# Mutating a nanobody against an aldehyde-activating protein

The target is an aldehyde-activating protein from Alphaproteobacteria.

Target sequence: MLISGQCLCGAVHYRGETEPQFQVKCYCTDCRKSSAAGHAAMMGFAREAIAVSGEVKEFHSRADSGTEVARAFCPICGSGIYSKNAAMPHLIFLRASTLDNPDLFAPQIVVWAARAPSWDPVAKGIQAFSEGPPRG

Starting nanobody, numbered sequentially along the chain: EVQLVESGGGLVQAGGSLRLFCAASGFTLSNILIAWLRQAPGKRREWVALIISDEFAYYADSVKDRFTISRDNAKNTVSLQMNSLKPEDTAIYFCARWLSSKLDLWGQGTQVTVSS

Folding the sequences together gives this model.
């Protein structure tokens, strides 16, 4: 599968030729706030398979699970590009909203579904987990 | 060839515990997404748990806080610790490898029966 995408202004773009390992909608509070939407739509790939070009800025925070998460965005236009989760060090999660072909995103599960706001409901017929990983 | 083999099933009274094992041969489980699914008679197969890394897993609501999925890289196994078992947990339990966004390799399953 050929994957490509870019931020709103085009200064940051990515490319890879690989299959996604994990495709998820996350309704956790951090994903809601960092996506400026009801959830984050994310495609997980092996980090080495995705080439990111252009300058990103990373915001680092600690998830509810206690794990460090880095969220990269374009410093010019603010578009969220990817996230990296320290509990999944082999993966990079691209924001599906930045895909050149957004129909390549085929979410298989929903996580933190219990946090879904009333105006962004979880779709019927998709496997949903109410919460995330237990705290370690 | 590549295989997943489940074990550890059996008959247990409600409130009891079982530990299921999923052993991989022909490939290494490190960084491989492994799921446990179950199928009760007359029902469709449902997700139970998904392990993404040694420290990162998701659980179905019906088993959350009662079941724990974990990986033993030295033994090349994934296990499912099942506590506080209920009759509704009665099913055939399957482990499956999630590769390229699909479940591409399945075990034959192990029966769990919880009596009231």
């Amino acid at each position: 599968m050929l994957i490509s995408g870019q931020c709103l202004c085009g200064a940051v773009h990515y490319r890879g030729e690989t299959e996604p390992q994990f495709q998820v909608k996350c309704y956790c509070t951090d994903c809601r706030k960092s996506s400026a939407a009801g959830h984050a739509a994310m495609m997980g790939f092996a980090r080495e398979a995705i080439a990111v070009s252009g300058e990103v800025k990373e915001f680092h925070s600690r998830a509810d699970s206690g794990t460090e998460v880095a969220r990269a965005f374009c410093p010019i236009c603010g578009s969220g590009i990817y996230s990296k989760n320290a509990a999944m060090p082999h993966l990079i999660f691209l924001r599906a909203s930045t895909l050149d072909n957004p129909d390549l995103f085929a979410p298989q599960i929903v996580v933190w579904a219990a946090r879904a706001p009333s105006w962004d409901p979880v779709a019927k017929g998709i496997q949903a987990f109410s919460e995330g990983p237990p705290r370690g | 060839e590549v295989q997943l083999v489940e074990s550890g099933g059996g008959l247990v009274q409600a409130g009891g515990s079982l530990r299921l094992f999923c052993a991989a041969s022909g490939f290494t489980l490190s960084n491989i997404l492994i799921a446990w699914l179950r199928q009760a008679p007359g029902k469709r197969r449902e997700w139970v748990a998904l392990i993404i890394s040694d420290e990162f897993a998701y659980y179905a609501d019906s088993v959350k806080d009662r079941f724990t999925i974990s990986r033993d890289n030295a033994k090349n196994t994934v296990s499912l610790q099942m506590n506080s078992l209920k009759p509704e947990d009665t099913a055939i339990y399957f482990c499956a490898r999630w590769l390229s966004s699909k479940l591409d390799l399945w075990g034959q399953g192990t029966q769990v029966t919880v009596s009231s």

Every structure and change in binding described here is predicted, not measured.

## Variant 1: N31A and I52Y

The binder's Asn31, in CDR1, rests against target His90, while Ile52, in CDR2, contacts target Phe22 and Met88. Introduced into the starting design, N31A and I52Y produce essentially no net change in predicted binding.

Ala31 only grazes His90, Tyr52 trades Phe22 for target Leu91, and binder Tyr59 leaves target Pro134. The rearrangement seems tolerated, but the start remains the running best.

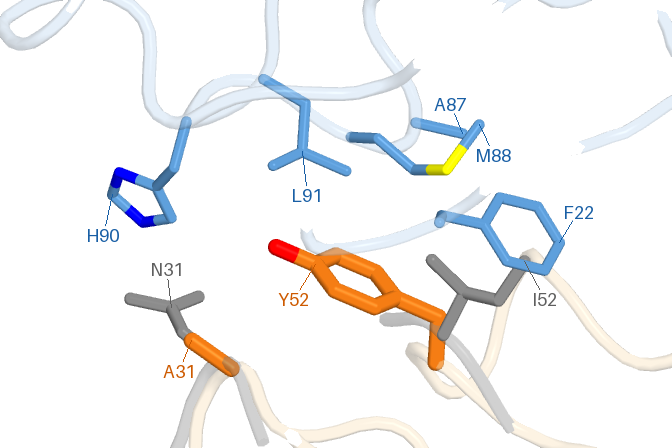
I52Y and N31A, with old side chains in gray, new ones in orange, and target Phe22, Met88, His90 and Leu91 in blue. The close-ups each come from a single predicted structure, whose polar contacts are dashed; a bond that most other predictions lack is treated as absent in the text.

## Variant 2: I52L and S100D

Binder Ile52 lies against target Phe22 and Met88; Ser100, in CDR3, just reaches target Glu19 and Pro20. The predicted effect of I52L and S100D on binding is neutral, and neither is kept.

Leu52 retains both partners, as suits a swap between similar hydrophobic residues. Asp100 meets Glu19, and binder Trp98 gains a hydrogen bond to the target's Gln21 backbone, without evident benefit.

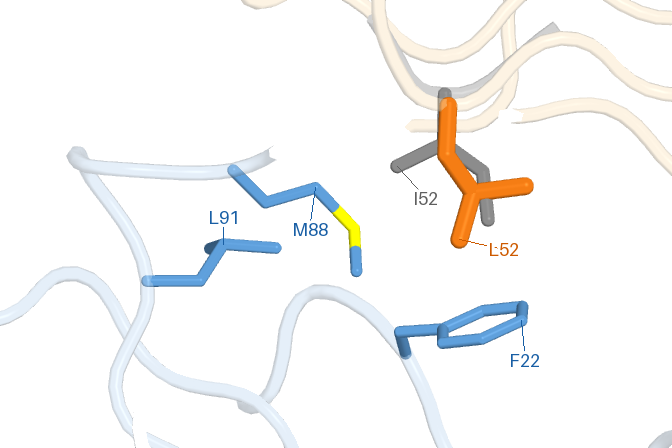
I52L beside target Phe22, Met88 and Leu91.

## Variant 3: L33I and Y58N

Binder Leu33, in CDR1, touches target Phe22, and Tyr58, in CDR2, spans target Val111, Phe129, Gly132 and Pro133. With L33I and Y58N in place, the binder is predicted to underperform the running best.

No reliable bound structure emerges, and the pair is dropped. A small, polar asparagine probably cannot replace a ring on this nonpolar patch, though L33I may contribute.

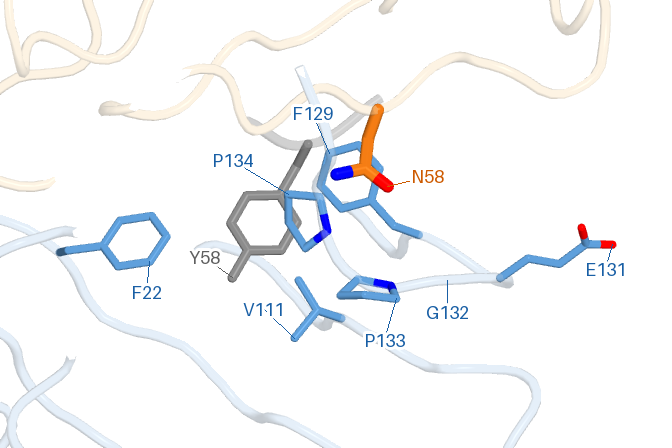
Y58N among target Val111, Phe129, Gly132 and Pro133.

## Variant 4: N31Y and Y58F

Binder Asn31 contacts target His90, while Tyr58 covers the patch around target Phe129. If the binder undergoes N31Y and Y58F, its complex is expected to form about as readily, so the running best stands.

Tyr31 touches target Pro89 as well as His90. Phe58 keeps the tyrosine's partners, suggesting that the ring matters more than its hydroxyl.

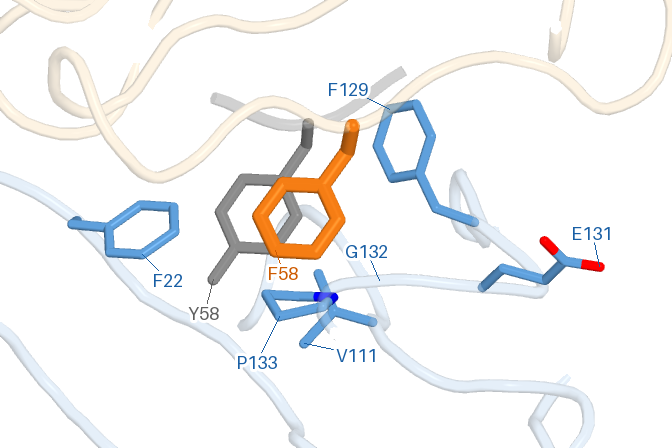
Y58F with target Val111, Phe129, Gly132 and Pro133.

## Variant 5: S30I and W98L

Binder Ser30, in CDR1, has no lasting contact with the target; Trp98, in CDR3, leans on target Gln108 and Ile109. Compared with the running best, S30I and W98L are predicted to enhance affinity, and both are carried forward.

Ile30 also stays off the target, whereas Leu98 meets target Phe22. Binder Trp47 now contacts Ile109, and Ser101 settles against target Gln23. The smaller leucine may let its neighbors fit better, but its effect is not separated from that of S30I.

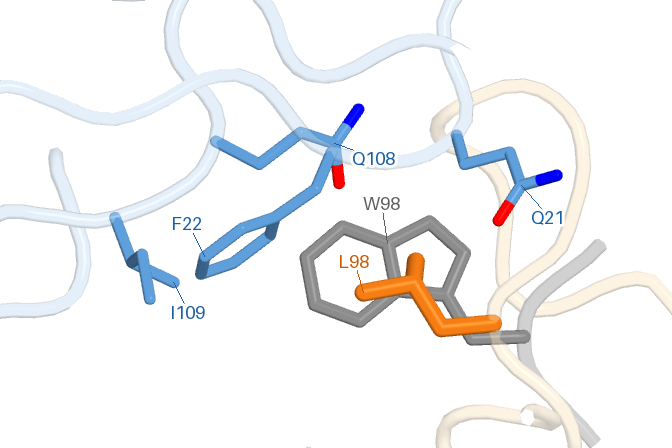
W98L near target Gln21, Phe22, Gln108 and Ile109.

## Variant 6: N31R and F56L

Binder Asn31 now hydrogen-bonds to target His90, and Phe56, in CDR2, touches target Ala87, Met88 and Pro133. Within the binder, N31R and F56L do not appreciably alter predicted affinity and are set aside.

Arg31 touches His90 without the hydrogen bonds, and Leu56 keeps Met88 and Pro133. Binder Leu50 shifts from target Phe22 to Phe129. Leucine apparently preserves enough of the ring's hydrophobic contact.

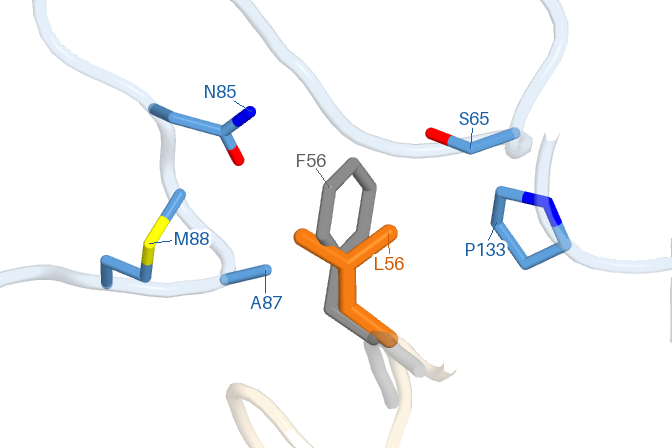
F56L beside target Ala87, Met88 and Pro133.

## Variant 7: F56L and Y58K

The binder's Phe56 and Tyr58 share target Pro133, with Phe56 also on target Met88 and Tyr58 on the Phe129 patch. Introduced into the running best, F56L and Y58K produce a large loss in predicted binding and are discarded.

The binder cannot be placed with confidence. Since F56L is tolerated in variant 6, suspicion falls on Y58K, which offers a flexible, charged chain to a nonpolar surface.

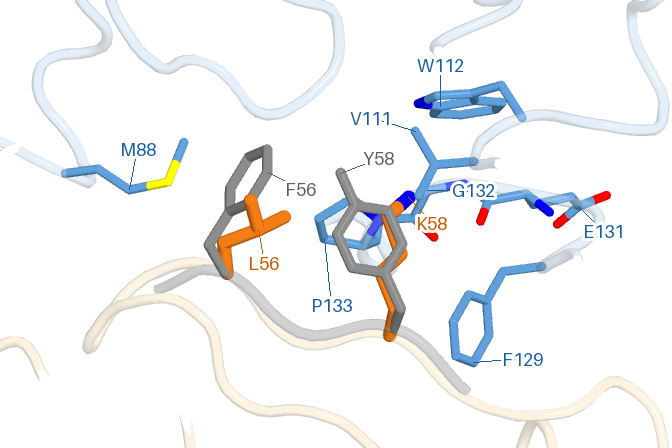
Y58K and F56L laid onto the earlier design's pose, with target Met88, Val111, Phe129 and Pro133.

## Variant 8: N31D and A57T

Binder Asn31 hydrogen-bonds to target His90, while Ala57, in CDR2, skims target Gly132, Pro133 and Pro134. The computed effect of N31D and A57T on binding is strongly favorable, making this the running best.

Asp31 nestles against target Met88, His90 and Leu91, hydrogen-bonding to the His90 backbone and, through its own backbone, to target Gln21. Thr57 remains peripheral. Binder Leu50 moves from target Phe22 to Ile109 and Phe129, and binder Glu55 reaches target Ser65, although binder Ser53 loses its bond to target Ala87. The contacts suggest that Asp31, a strong hydrogen-bond acceptor, seats CDR1 better, but it is not tested alone.

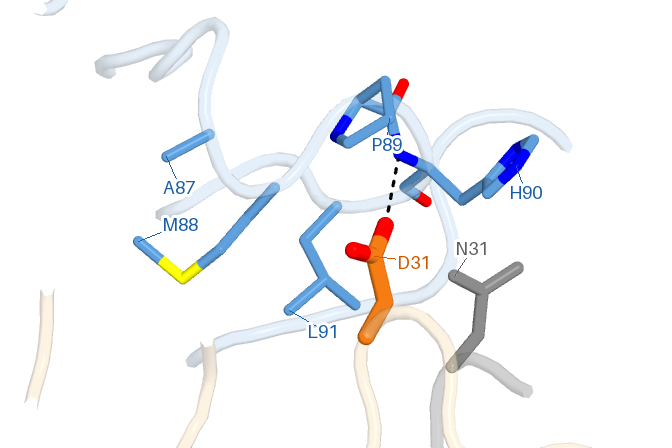
N31D beside target Met88, Pro89, His90 and Leu91.

## Variant 9: Y59M and S100Y

Binder Tyr59, in CDR2, brushes target Phe129, and Ser100 shares a backbone hydrogen bond with target Gln21. With Y59M and S100Y in place, the binder roughly matches the running best in predicted binding and does not replace it.

Met59 stays marginal. Tyr100 adds contact with target Glu19 and keeps the backbone bond, which plausibly needs no particular side chain. Binder Ser101 loses its bond to target Gln108, perhaps offsetting any gain.

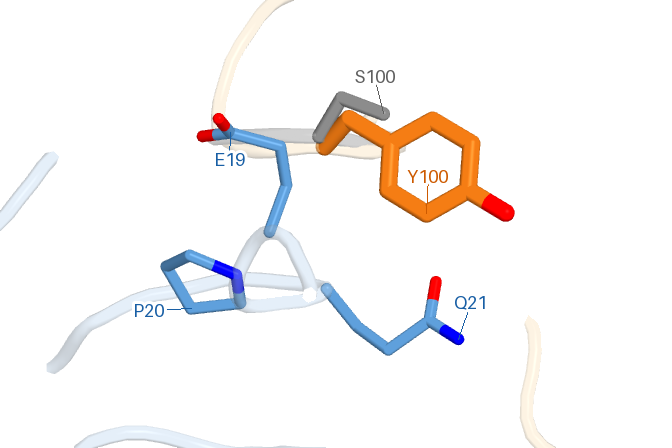
S100Y alongside target Glu19, Pro20 and Gln21.

## Variant 10: Y58N and S101E

Binder Tyr58 covers the target's Phe129 patch, and Ser101, in CDR3, hydrogen-bonds with target Pro20, Gln21, Gln23 and Gln108. If the binder undergoes Y58N and S101E, its complex is expected to form far less readily. Neither is kept.

As in the other variants lacking a ring at 58, no dependable pose is found. The longer, charged Glu101 may also upset the serine's polar network.

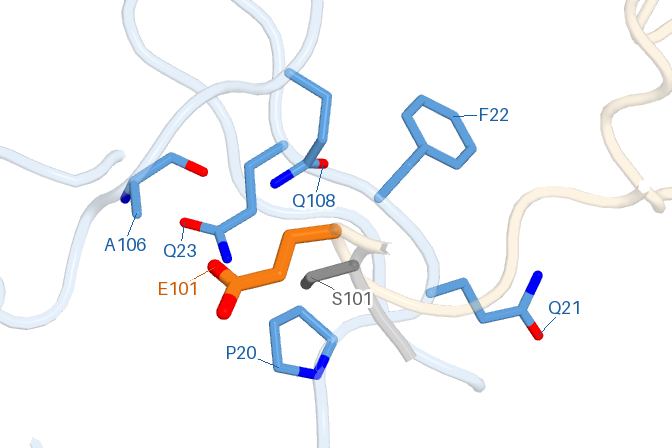
S101E laid onto the earlier design's pose, with target Pro20, Gln21, Gln23 and Gln108.

## Variant 11: D31N and S100N

Binder Asp31 engages target Gln21, Met88, His90 and Leu91, while Ser100 bonds to the Gln21 backbone. Compared with the running best, D31N and S100N are predicted to reduce affinity sharply and are rejected.

Asn31 retains only His90, without hydrogen bonds, and Asn100 exchanges its backbone bond for contact with target Glu19. Binder Leu50, Glu55 and Leu98 also lose contacts. Because position 100 tolerates other mutations, this strengthens the case for aspartate at 31.

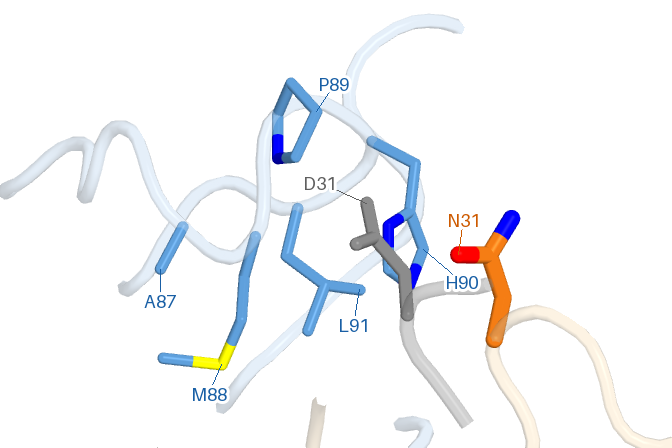
D31N next to target Met88, Pro89, His90 and Leu91.

## Variant 12: Y59R and L99I

Binder Tyr59 scarcely reaches target Phe129, and Leu99, in CDR3, rests on target Gln21. Within the binder, Y59R and L99I decrease predicted affinity, so the running best holds.

Arg59 finds target Pro134, but Ile99 nearly loses Gln21. Branching closer to the backbone may make isoleucine a poorer fit, though the new charge at 59 could also matter.

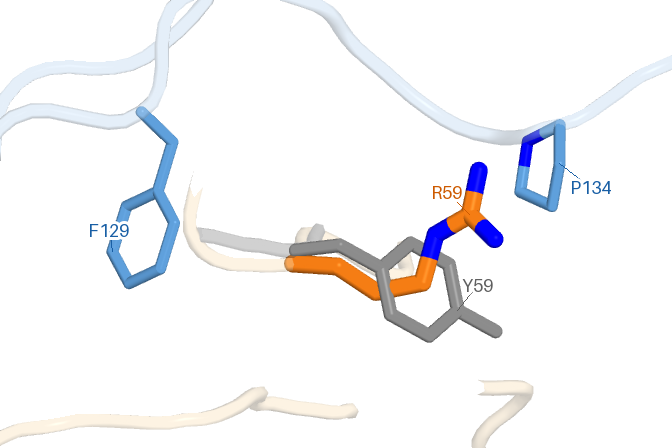
Y59R with target Phe129 and Pro134.

## Variant 13: S53L and Y59W

In the binder's CDR2, Ser53 and Tyr59 make only glancing contact with target Ala87 and Phe129, respectively. Introduced into the running best, S53L and Y59W produce a large loss in modelled binding and are dropped.

Leu53 reaches target Met88, while Trp59 stays marginal. Binder Phe56 loses target Asn85, and binder Leu99 loses target Gln21. Added bulk may shift the binder, but the contacts do not clearly explain so large a loss.

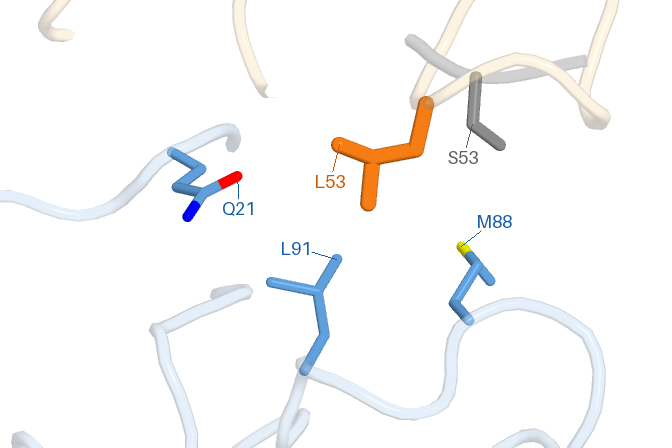
S53L with the old binder laid onto the new pose, near target Gln21, Met88 and Leu91.

## Variant 14: F56W and S101N

Binder Phe56 contacts target Asn85, Ala87 and Met88; Ser101 bonds with target Pro20, Gln21, Gln23 and Gln108. The predicted effect of F56W and S101N on binding is favorable, and both join the running best.

Trp56 bridges target Met88, Ile109 and Val111, and binder Tyr58 adds target Trp112 and Glu131. Asn101 keeps the serine's partners and gains a side-chain bond to Gln108, though binder Ser100 loses its bond to Gln21. The broader ring, the amide's extra bonding capacity, or both could account for the gain.

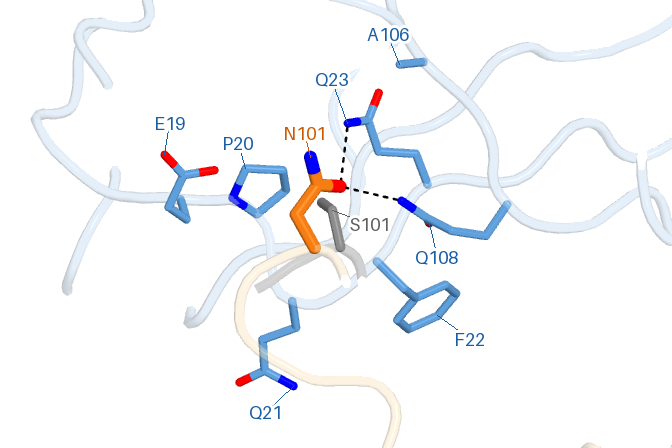
S101N among target Pro20, Gln21, Gln23 and Gln108.

## Variant 15: L33F and L98T

The binder's Leu33 and Leu98 both press against target Phe22, and Leu98 also touches target Gln108. With L33F and L98T in place, the binder is predicted to fall far short of the running best, which is retained.

Phe33 keeps Phe22 and adds target Leu91, but Thr98 loses Phe22. Binder Asp31 gives up target Met88 and its bonds to target Gln21 and the His90 backbone. Phenylalanine may crowd CDR1, while threonine is probably too short and polar to replace leucine.

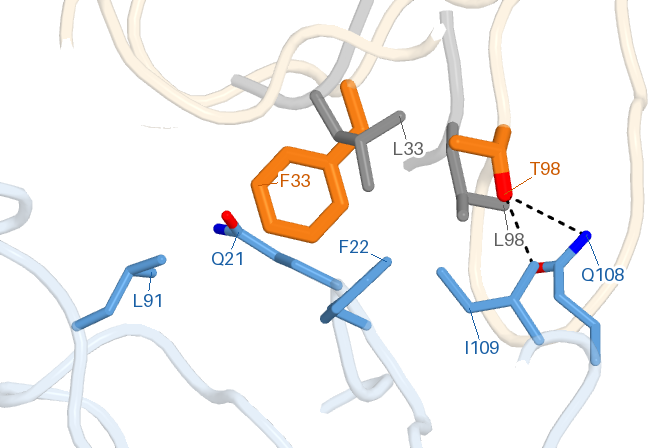
L33F and L98T around target Gln21, Phe22, Leu91 and Gln108.

## Variant 16: L50G and S53F

Binder Leu50, in CDR2, sits against target Ile109 and Phe129, while Ser53 grazes target Ala87. If the binder undergoes L50G and S53F, its complex is expected to form much less readily. The pair is discarded.

There is no trustworthy pose to inspect. Glycine presumably leaves a gap in the hydrophobic contact, and bulk at 53 may be unwelcome, as variant 13 also suggests.

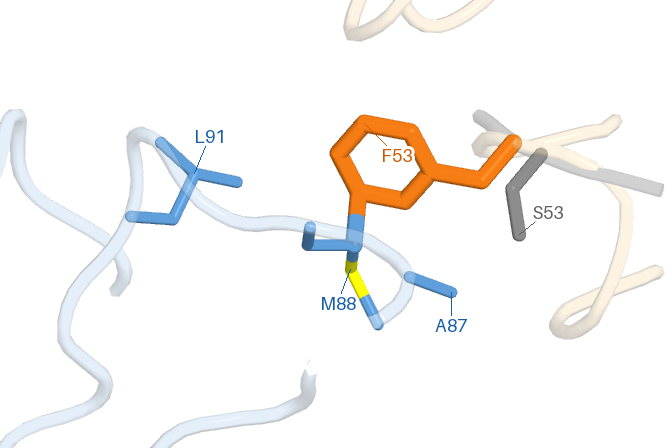
S53F near target Ala87, Met88 and Leu91.

## Variant 17: T57V and L99H

Binder Thr57 lightly touches target Gly132 and Pro133, and Leu99 lies on target Gln21. Compared with the running best, T57V and L99H are predicted to roughly preserve affinity and are not adopted.

Val57 is just as peripheral, suggesting that the threonine hydroxyl is dispensable. His99 keeps the Gln21 contact that isoleucine weakens, and binder Ser100 regains its backbone bond there.

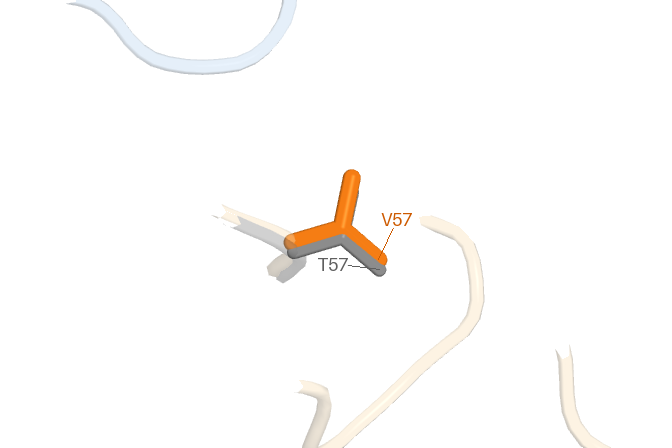
T57V, with no target residue close enough to be drawn.

## The resulting design

The overall best is variant 14, which carries S30I, N31D, F56W, A57T, W98L and S101N. It is predicted to bind far better than the start, and its interface is modelled with confidence.

Final sequence: EVQLVESGGGLVQAGGSLRLFCAASGFTLIDILIAWLRQAPGKRREWVALIISDEWTYYADSVKDRFTISRDNAKNTVSLQMNSLKPEDTAIYFCARLLSNKLDLWGQGTQVTVSS

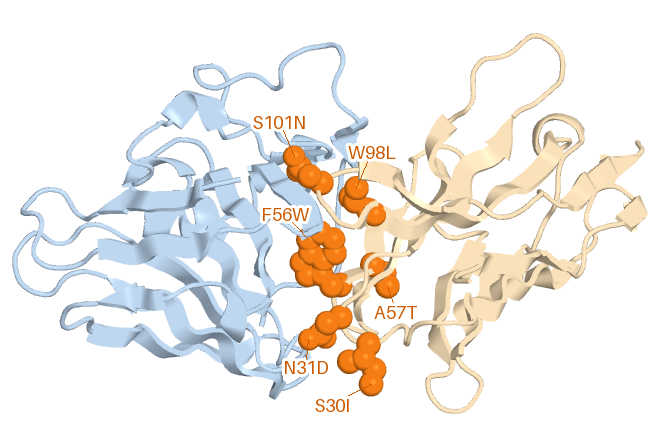
The whole final complex, with the target pale blue, the binder pale orange and side chains that differ from the start as orange spheres.

## What this target wants from a binder

Because the mutations come in pairs, preferences at single positions are inferences. The predictions favor a hydrophobic center: binder Leu33, Leu98 and isoleucine or leucine at 52 around target Phe22, with binder Trp47 and Leu50 over target Ile109 and Phe129. They consistently favor an aromatic ring at binder position 58, either tyrosine or phenylalanine. Position 56 accepts several hydrophobic residues, with tryptophan reaching from target Met88 to Val111.

Around that center, the predictions favor polar anchors: aspartate at binder position 31 against the target's His90 loop, and asparagine or serine at 101 for target Pro20, Gln21, Gln23 and Gln108. In the binder's framework, the untested Asp61 hydrogen-bonds to target Ser130, and Lys64, also untested, forms a salt bridge with target Glu131. Binder positions 57 and 100 allow some variety, and leucine or histidine at 99 maintains contact with target Gln21.

The predictions disfavor binders with a polar or charged chain replacing the ring at 58, asparagine replacing Asp31, glycine at 50 or threonine at 98. Bulky residues at 53, isoleucine or phenylalanine at 33, arginine or tryptophan at 59, and isoleucine at 99 also appear only in variants predicted to bind less well.